# Designing a minibinder against a cysteine-rich small domain-containing protein

The target is a cysteine-rich small domain-containing protein from Campylobacterales.

Target sequence: MRYDEWLDEHQKKKEQILAKLQALDSKEIVEYFDYDNMVKKEKDFCLLYSMDKKCHDIKELNCFFCACPHFEFDDDGLANVEDKTLYSKCCINSKYGGVFEYNDAIHQDCTNCYIPHKKSYVKRNV

Starting binder: QTVRDLFDDMRRQDREQAERMVRHMESMTGFTREELAEMSIEEGIDIFEQLAHFFPDALAVLHILRRAAQ

Predicted starting complex, target first:
């Protein structure tokens, strides 16, 4: 499955969940998307929920902004950089982001960037 | 061909970057690096095809694994 197709399906899953939450205010919606609640109630939203795994080992992990809105990926490559192909990037150049280069491919490293999953960030942006 | 061979090749190119990628794969899958290293490349692809749809970093891993399988 291509990334844009998956992203479309993922956003539809999120919209279906939000449709069930129409009576809730923004604070209540943010709390619904806390990992501790989502892992129990929305098994189909994230593969890791069935394994009781977190994508980032942080205390108050929130899944509202899953599929980070700043992440760009193209299966065919975003650009050529010298003799390599850039496949992904962060459109805000997060200072917690890095780069993976292997052979002729360049990828965005988001391992240490948990900002979109931090509950305080989610509260400010919902 | 195994995920160990991929890890060894990544380390030959850039040890610090390879260790970051290995930690990524441990975090995303819940397998230890020793468990991952025993997998065939095809087993690695199967795991990361499922994960790629939930993690931007899994897309990088999946791309690397698919290239290794060629």
């Amino acid at each position: 499955m291509r990334y844009d197709e998956w992203l479309d399906e993922h956003q539809k899953k999120k919209e279906q969940i939000l449709a069930k939450l129409q009576a809730l205010d923004s604070k209540e919606i943010v709390e619904y998307f806390d990992y501790d609640n989502m892992v129990k109630k929305e098994k189909d939203f994230c593969l890791l929920y069935s394994m009781d795994k977190k994508c980032h080992d942080i205390k108050e992990l929130n899944c509202f902004f899953c599929a980070c809105p700043h992440f760009e990926f193209d299966d065919d490559g975003l650009a050529n950089v010298e003799d390599k192909t850039l496949y992904s990037k962060c459109c805000i150049n997060s200072k917690y982001g890095g780069v993976f280069e292997y052979n002729d491919a360049i990828h965005q490293d988001c391992t240490n960037c948990y900002i979109p999953h931090k509950k305080s960030y989610v509260k400010r942006n919902v | 061909q195994t995920v160990r061979d991929l890890f060894d090749d990544m380390r030959r190119q850039d040890r610090e970057q390879a260790e970051r990628m290995v930690r990524h794969m441990e975090s995303m899958t819940g397998f230890t690096r020793e468990e991952l290293a025993e997998m065939s490349i095809e087993e690695g692809i199967d795991i990361f095809e499922q994960l790629a749809h939930f993690f931007p970093d899994a897309l990088a891993v999946l791309h690397i694994l698919r290239r290794a399988a060629q």

Every structure here is predicted, and every binding outcome is computed from those structures rather than measured.

## Step 1

The binder's His24, in helix 2, rests against target Thr111. What does the swap His24Arg do?

Predicted binding is about the same, so the starting design stays. Arginine also lies against Thr111, suggesting that this contact needs no ring.

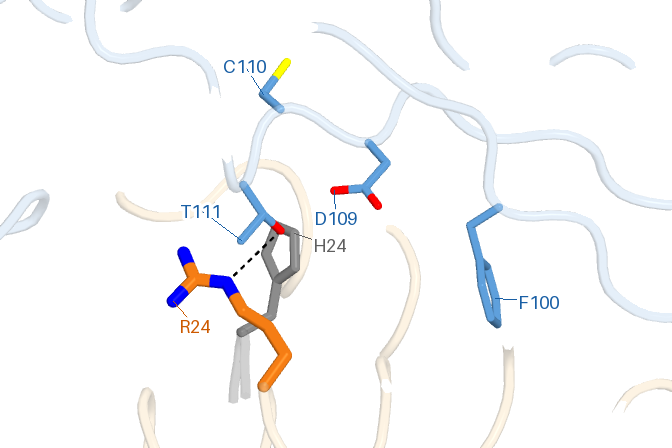
His24Arg near target Thr111, with the old side chain gray, the new one orange and target residues blue. These views use one predicted model apiece and draw its polar contacts as dashes; only those that persist from model to model count as bonds in the text.

## Step 2

What if His24Ser shortens that same neighbor of target Thr111?

Again the prediction hardly moves, and histidine stays. Serine only grazes Thr111, so this contact probably contributes little.

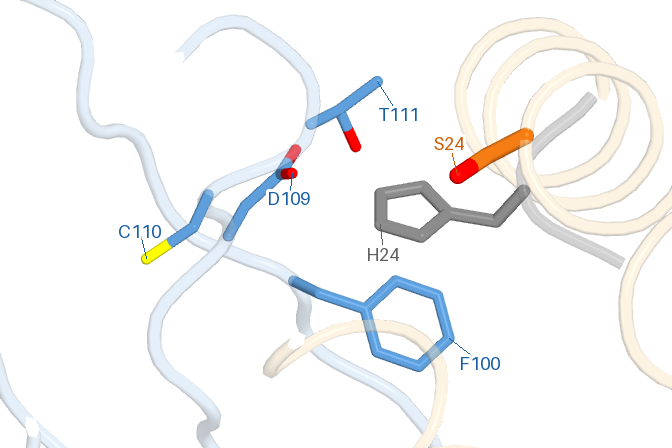
His24Ser beside target Cys110 and Thr111.

## Step 3

Binder Ser27, in helix 2, has no lasting target contact. How does Ser27Phe fare?

It is predicted to bind better and becomes the best design so far. The ring meets target Cys55, His56 and Asp57, while its backbone hydrogen-bonds to target Lys53. Phenylalanine likely covers loop surface that serine cannot reach.

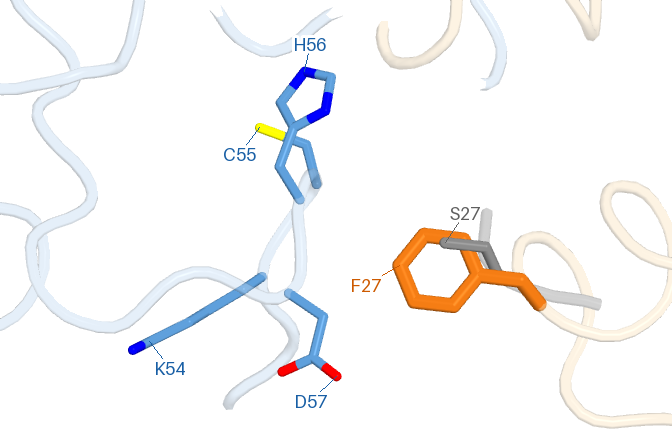
Ser27Phe with target Cys55, His56 and Asp57.

## Step 4

In helix 5, binder Ala60 sits against target His107. What follows from Ala60Val?

The swap is a predicted loss and is dropped. Valine still touches His107, but binder His63 loses its hydrogen bond to target Tyr87 and meets target Phe73. The branched side chain may nudge the helix out of place.

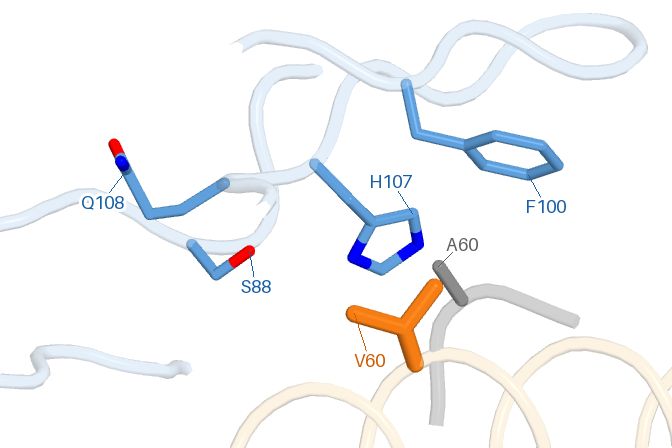
Ala60Val near target Phe100 and His107.

## Step 5

Binder Leu6 touches target Tyr102, Gln17 touches target Phe100 and hydrogen-bonds to target Glu101's backbone, and Arg67 forms a salt bridge with target Asp104. What do Leu6Phe, Gln17Phe and Arg67Thr do together?

They are predicted to destabilize the complex. Phe17 reaches target Phe100, Asp109 and Thr111, but Phe6 scarcely meets Tyr102 and Thr67 loses contact. The missing polar bonds may outweigh the added packing.

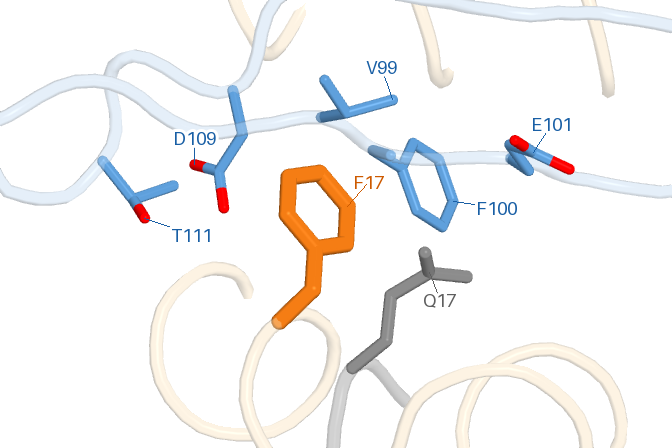
Gln17Phe among target Phe100, Glu101, Asp109 and Thr111.

## Step 6

Binder Leu59, in helix 5, nestles among target Tyr3, Phe71 and Phe73, while His24 touches target Thr111. How do His24Phe and Leu59Ala fare?

The pair is predicted to bind far worse. Phe24 keeps Thr111, but Ala59 reaches only Phe73. Since position 24 tolerates other swaps, the likelier cause is removing leucine's bulk from the aromatic cluster.

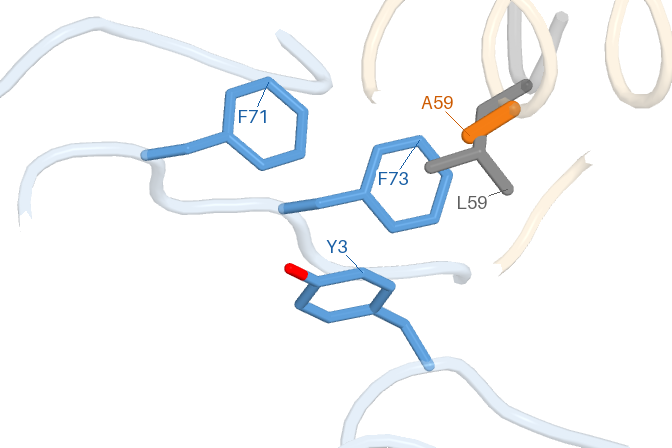
Leu59Ala with target Tyr3, Phe71 and Phe73.

## Step 7

Binder Asp57, in helix 5, hydrogen-bonds to the target backbone at Cys110 and Thr111 but lies near the like-charged target Asp109. Binder Gln13 contacts target Tyr102 and Asn103, and Arg15 has no steady partner. What comes of Gln13Arg, Arg15Ala and Asp57Met?

Predicted binding is essentially unchanged, and none is kept. Met57 lies against target Phe100 and Asp109, Arg13 loses the bond to Asn103's backbone, and binder Arg20 and Arg67 lose their salt bridges. These losses may offset the relief from charge repulsion.

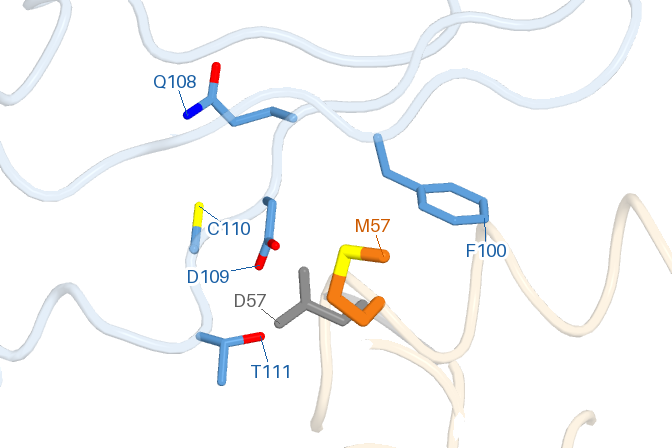
Asp57Met near target Phe100 and Asp109.

## Step 8

Binder Phe27 covers the target's Cys55 loop, and binder Asp57 bonds to target Cys110 and Thr111. What happens with Phe27Thr and Asp57Pro?

This is a poorer predicted binder. Thr27 merely brushes target Lys53, and Pro57 touches Thr111 without hydrogen bonds. Either loss could be responsible.

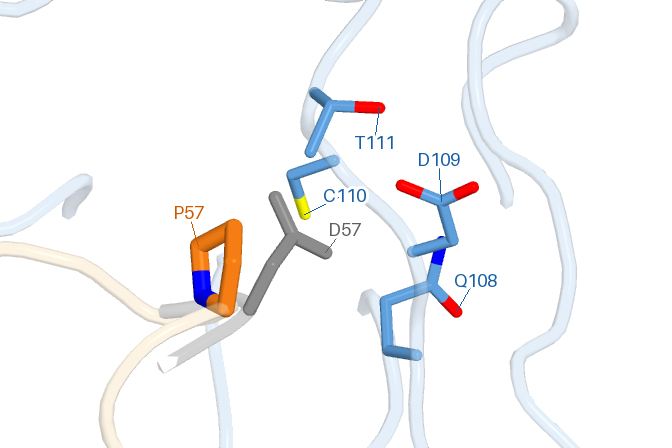
Asp57Pro beside target Cys110 and Thr111.

## Step 9

Binder Arg20 pairs with target Asp109, and Phe55, in a binder loop, touches target Leu48 and Cys55. What do Arg20Glu and Phe55His bring?

They bring a predicted loss. Glu20 trades the salt bridge for a hydrogen bond to target Asn112, and His55 leaves Leu48 while adding target His56 and Cys110. Binder Phe27 also loses contacts. Reversing a charge near Asp109 plausibly contributes.

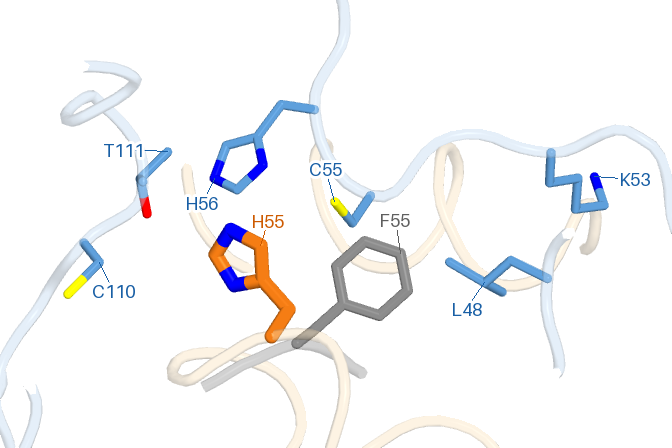
Phe55His with target Leu48, Cys55, His56 and Cys110.

## Step 10

In helix 4, binder Phe54 contacts target Trp6, Cys46, Leu47 and Leu48. Does Phe54His alter the prediction?

It comes out about level, and phenylalanine stays. Histidine loses Trp6 but holds the other three, so a smaller ring apparently suffices in this design.

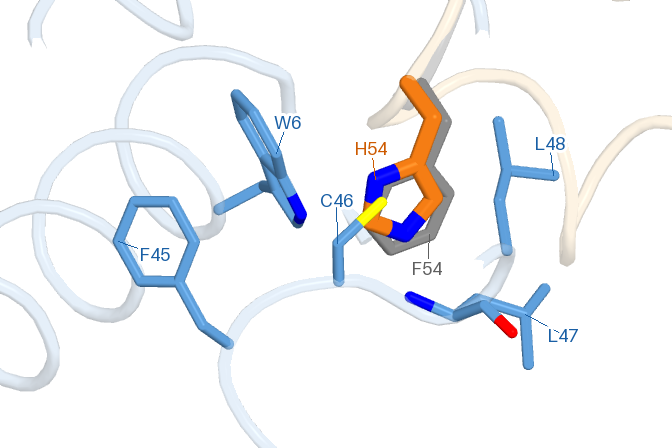
Phe54His among target Trp6, Cys46, Leu47 and Leu48.

## Step 11

Binder Met10, in helix 1, lies on target Phe100 and Tyr102, and Phe55 on target Leu48 and Cys55. How do Met10His and Phe55Leu fare?

The variant is predicted to bind worse. Leu55 keeps both partners, while His10 gives up Phe100 and hydrogen-bonds to target Glu101's backbone. A polar residue may suit this aromatic patch less well, though neither swap is tested alone.

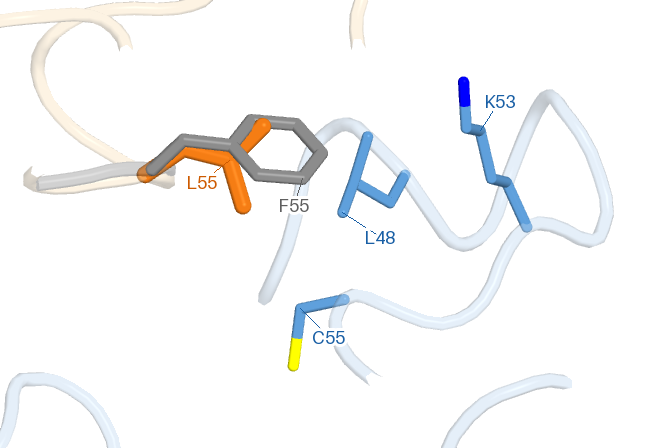
Phe55Leu near target Leu48 and Cys55.

## Step 12

Binder Phe27 spans target Cys55, His56 and Asp57. What does Phe27Ile do?

It is predicted to destabilize the complex. Isoleucine loses all three contacts and only skims target Lys53. Hydrophobicity alone seems insufficient without a ring's reach and flat face.

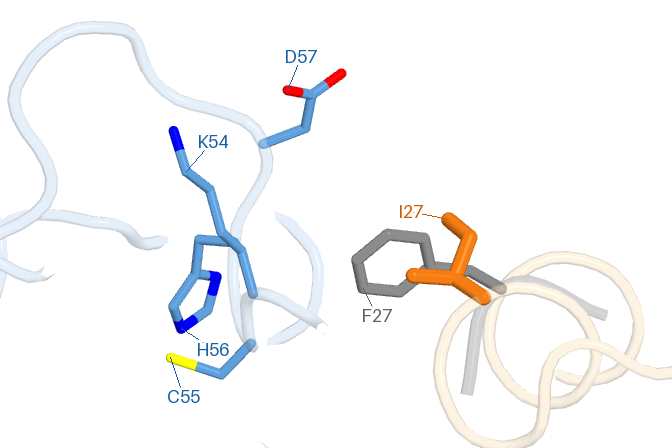
Phe27Ile with target Cys55, His56 and Asp57.

## Step 13

Binder Asp9 hydrogen-bonds to target Tyr102, Ala60 touches target His107, and Arg67 pairs with target Asp104. What follows from Asp9Glu, Ala60Val and Arg67Lys?

The predicted loss is large. Glu9 loses the hydrogen bond, Lys67 loses the salt bridge, and Val60 adds target Phe100. Valine is unfavorable alone, and the other swaps probably add to the cost by preserving charge but altering geometry.

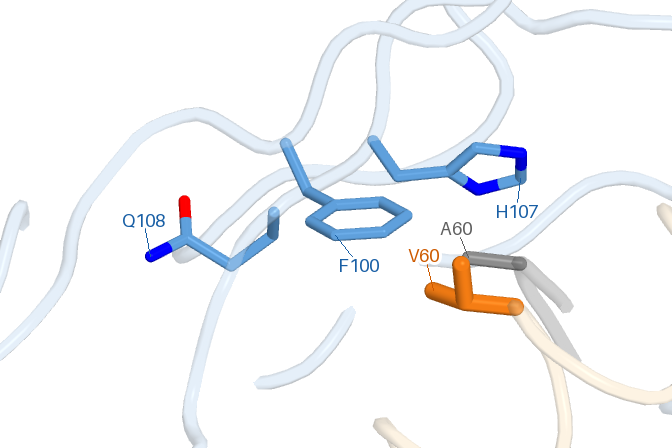
Ala60Val beside target Phe100, His107 and Gln108.

## Step 14

The best design so far still carries only Ser27Phe. Its Phe55 touches target Leu48 and Cys55, and its Asp57 bonds to the backbone beside target Asp109. What about Phe55Ser with Asp57Met?

The pair is predicted to stabilize the complex, and both are kept. Ser55 makes no lasting contact, while Met57 lies across target Phe100, Asp109 and Thr111. Replacing repulsion with packing may help, but methionine also appears in the neutral step 7, so it cannot take sole credit.

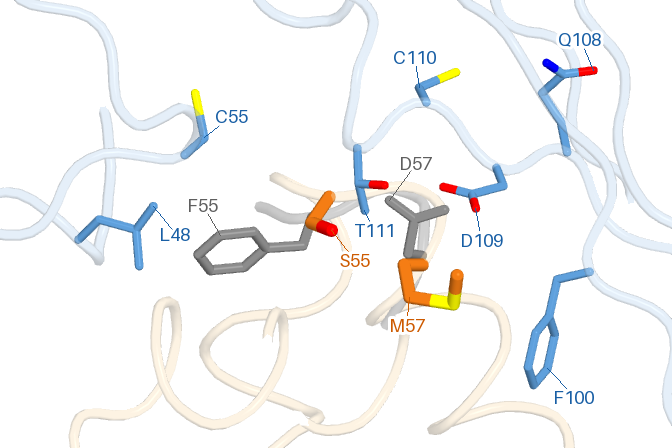
Asp57Met and Phe55Ser with target Leu48, Cys55, Phe100 and Asp109.

## Step 15

Binder Phe27 lies along target Lys54 through Asp57. In helix 4, His53 touches target Tyr3 and Trp6, and binder Ile47 has no steady partner. What do Phe27Tyr, Ile47Val and His53Phe yield?

They yield a better predicted binder, and all three carry forward. Tyr27 gives up target Cys55 and His56 but hydrogen-bonds with target Lys53 and Lys54. Phe53 adds target Met1, and Val47 stays out of contact. The new bonds, the extra nonpolar packing or both may explain the gain.

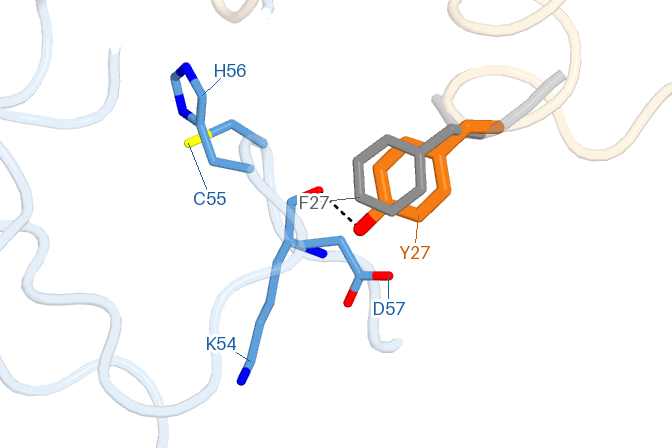
Phe27Tyr along target Lys54 through Asp57.

## Step 16

Binder Phe54 touches target Trp6, Cys46, Leu47 and Cys66. Binder Ser55 is unengaged, and Leu59 meets target Tyr3, Phe71 and Phe73. How do Phe54His, Ser55Met and Leu59Gln fare?

They are predicted to bind far worse. His54 loses Cys66 but bonds to Leu47's backbone, Met55 reaches target Leu48 and Cys55, and Gln59 retains only Phe73. Polar groups at two hydrophobic sites probably cost more than the new contacts return.

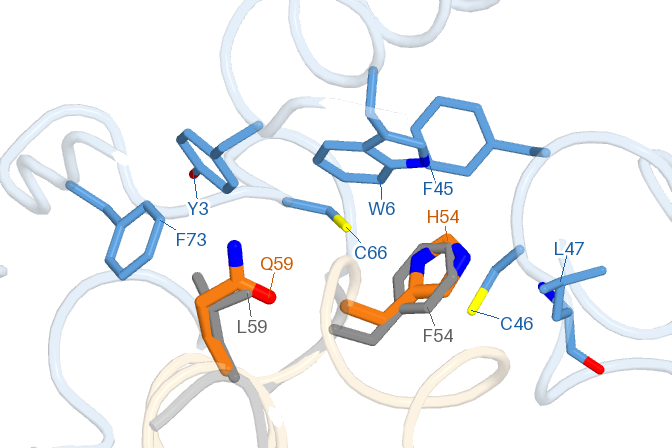
Phe54His and Leu59Gln with target Tyr3, Trp6, Leu47 and Phe73.

## Step 17

With binder Phe54 beside target Trp6 and Cys66, and Ala60 against target His107, what do Phe54His and Ala60Val do?

The result is a much poorer predicted binder. His54 again trades Cys66 for a bond to target Leu47, and Val60 adds target Phe100. In an earlier design, histidine alone is neutral and valine less costly; the contacts do not explain this larger drop.

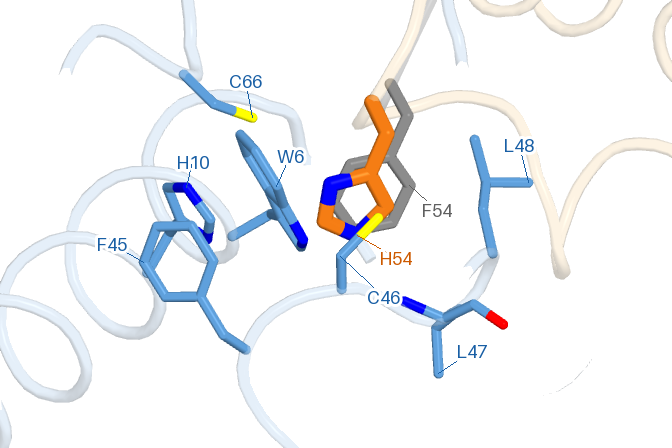
Phe54His near target Trp6, Leu47 and Cys66.

## Step 18

Binder Leu51 grazes target Leu48 and Met51, Phe54 occupies the target's Trp6 patch, and Met57 covers target Phe100, Asp109 and Thr111. What comes of Leu51Ile, Phe54Val and Met57Tyr?

Together they give a predicted loss. Ile51 loses contact, Tyr57 keeps methionine's partners, and Val54 touches only Trp6 and Leu48. Losing target Cys46, Leu47 and Cys66 along with the ring is a plausible cause.

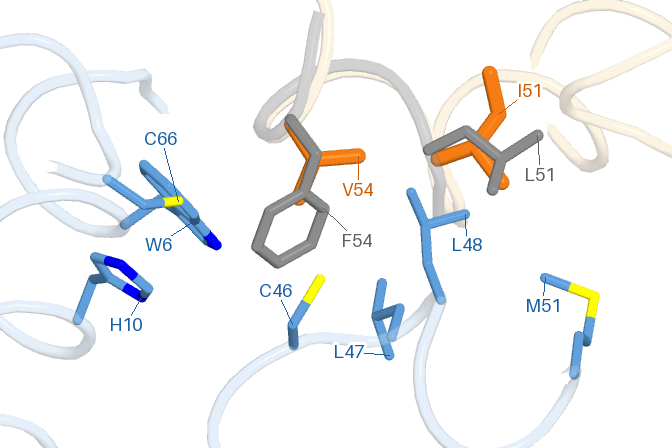
Phe54Val and Leu51Ile with target Trp6, Leu48 and Met51.

## Step 19

Binder Tyr27 bonds to target Lys53 and Lys54, Phe53 touches target Met1, Tyr3 and Trp6, and Leu59 fills the target's aromatic cluster. What do Tyr27Phe, Phe53His and Leu59Gln do?

They are predicted to bind worse and are dropped. Phe27 covers the loop without hydrogen bonds, His53 keeps only Trp6, and Gln59 only target Phe73. All three may contribute.

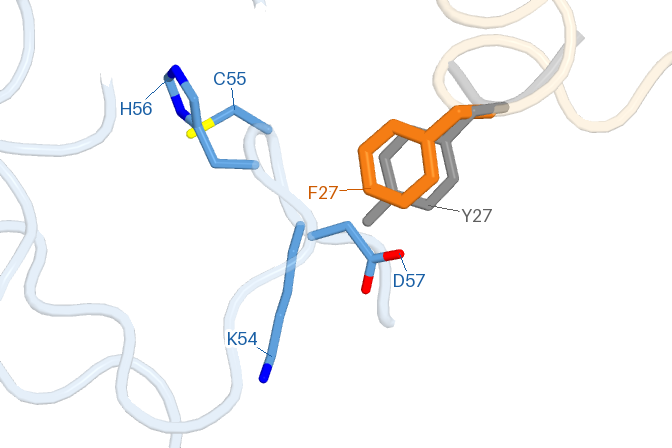
Tyr27Phe along target Lys54 through Asp57.

## What the predictions favor

The best design overall comes from step 15 and is predicted to bind far better than the start. It carries Ser27Tyr, Ile47Val, His53Phe, Phe55Ser and Asp57Met.

Final binder: QTVRDLFDDMRRQDREQAERMVRHMEYMTGFTREELAEMSIEEGIDVFEQLAFFSPMALAVLHILRRAAQ

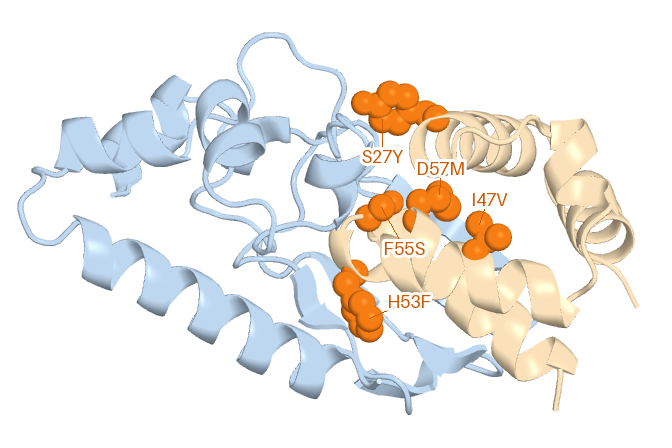
The final complex, with the target pale blue, the binder pale orange and side chains that differ from the start as orange spheres.

The predictions most clearly favor an aromatic ring at binder position 27, against the target's Lys53 to Asp57 loop, and a small alanine at 60, against target His107. Combined swaps suggest hydrophobic side chains elsewhere: Phe53 and Phe54 around target Trp6, Met57 beside target Phe100 and Asp109, and Leu59 among target Tyr3, Phe71 and Phe73. They also support keeping binder Asp9, Met10, Gln17 and Arg67 along target Phe100 to Asp104.

Binder position 24 is tolerant, and 55 need not touch the target. The predictions argue against branched, nonaromatic side chains at 27 and valine at 60 and, less directly, against small or polar residues at 59 and shortening Arg67.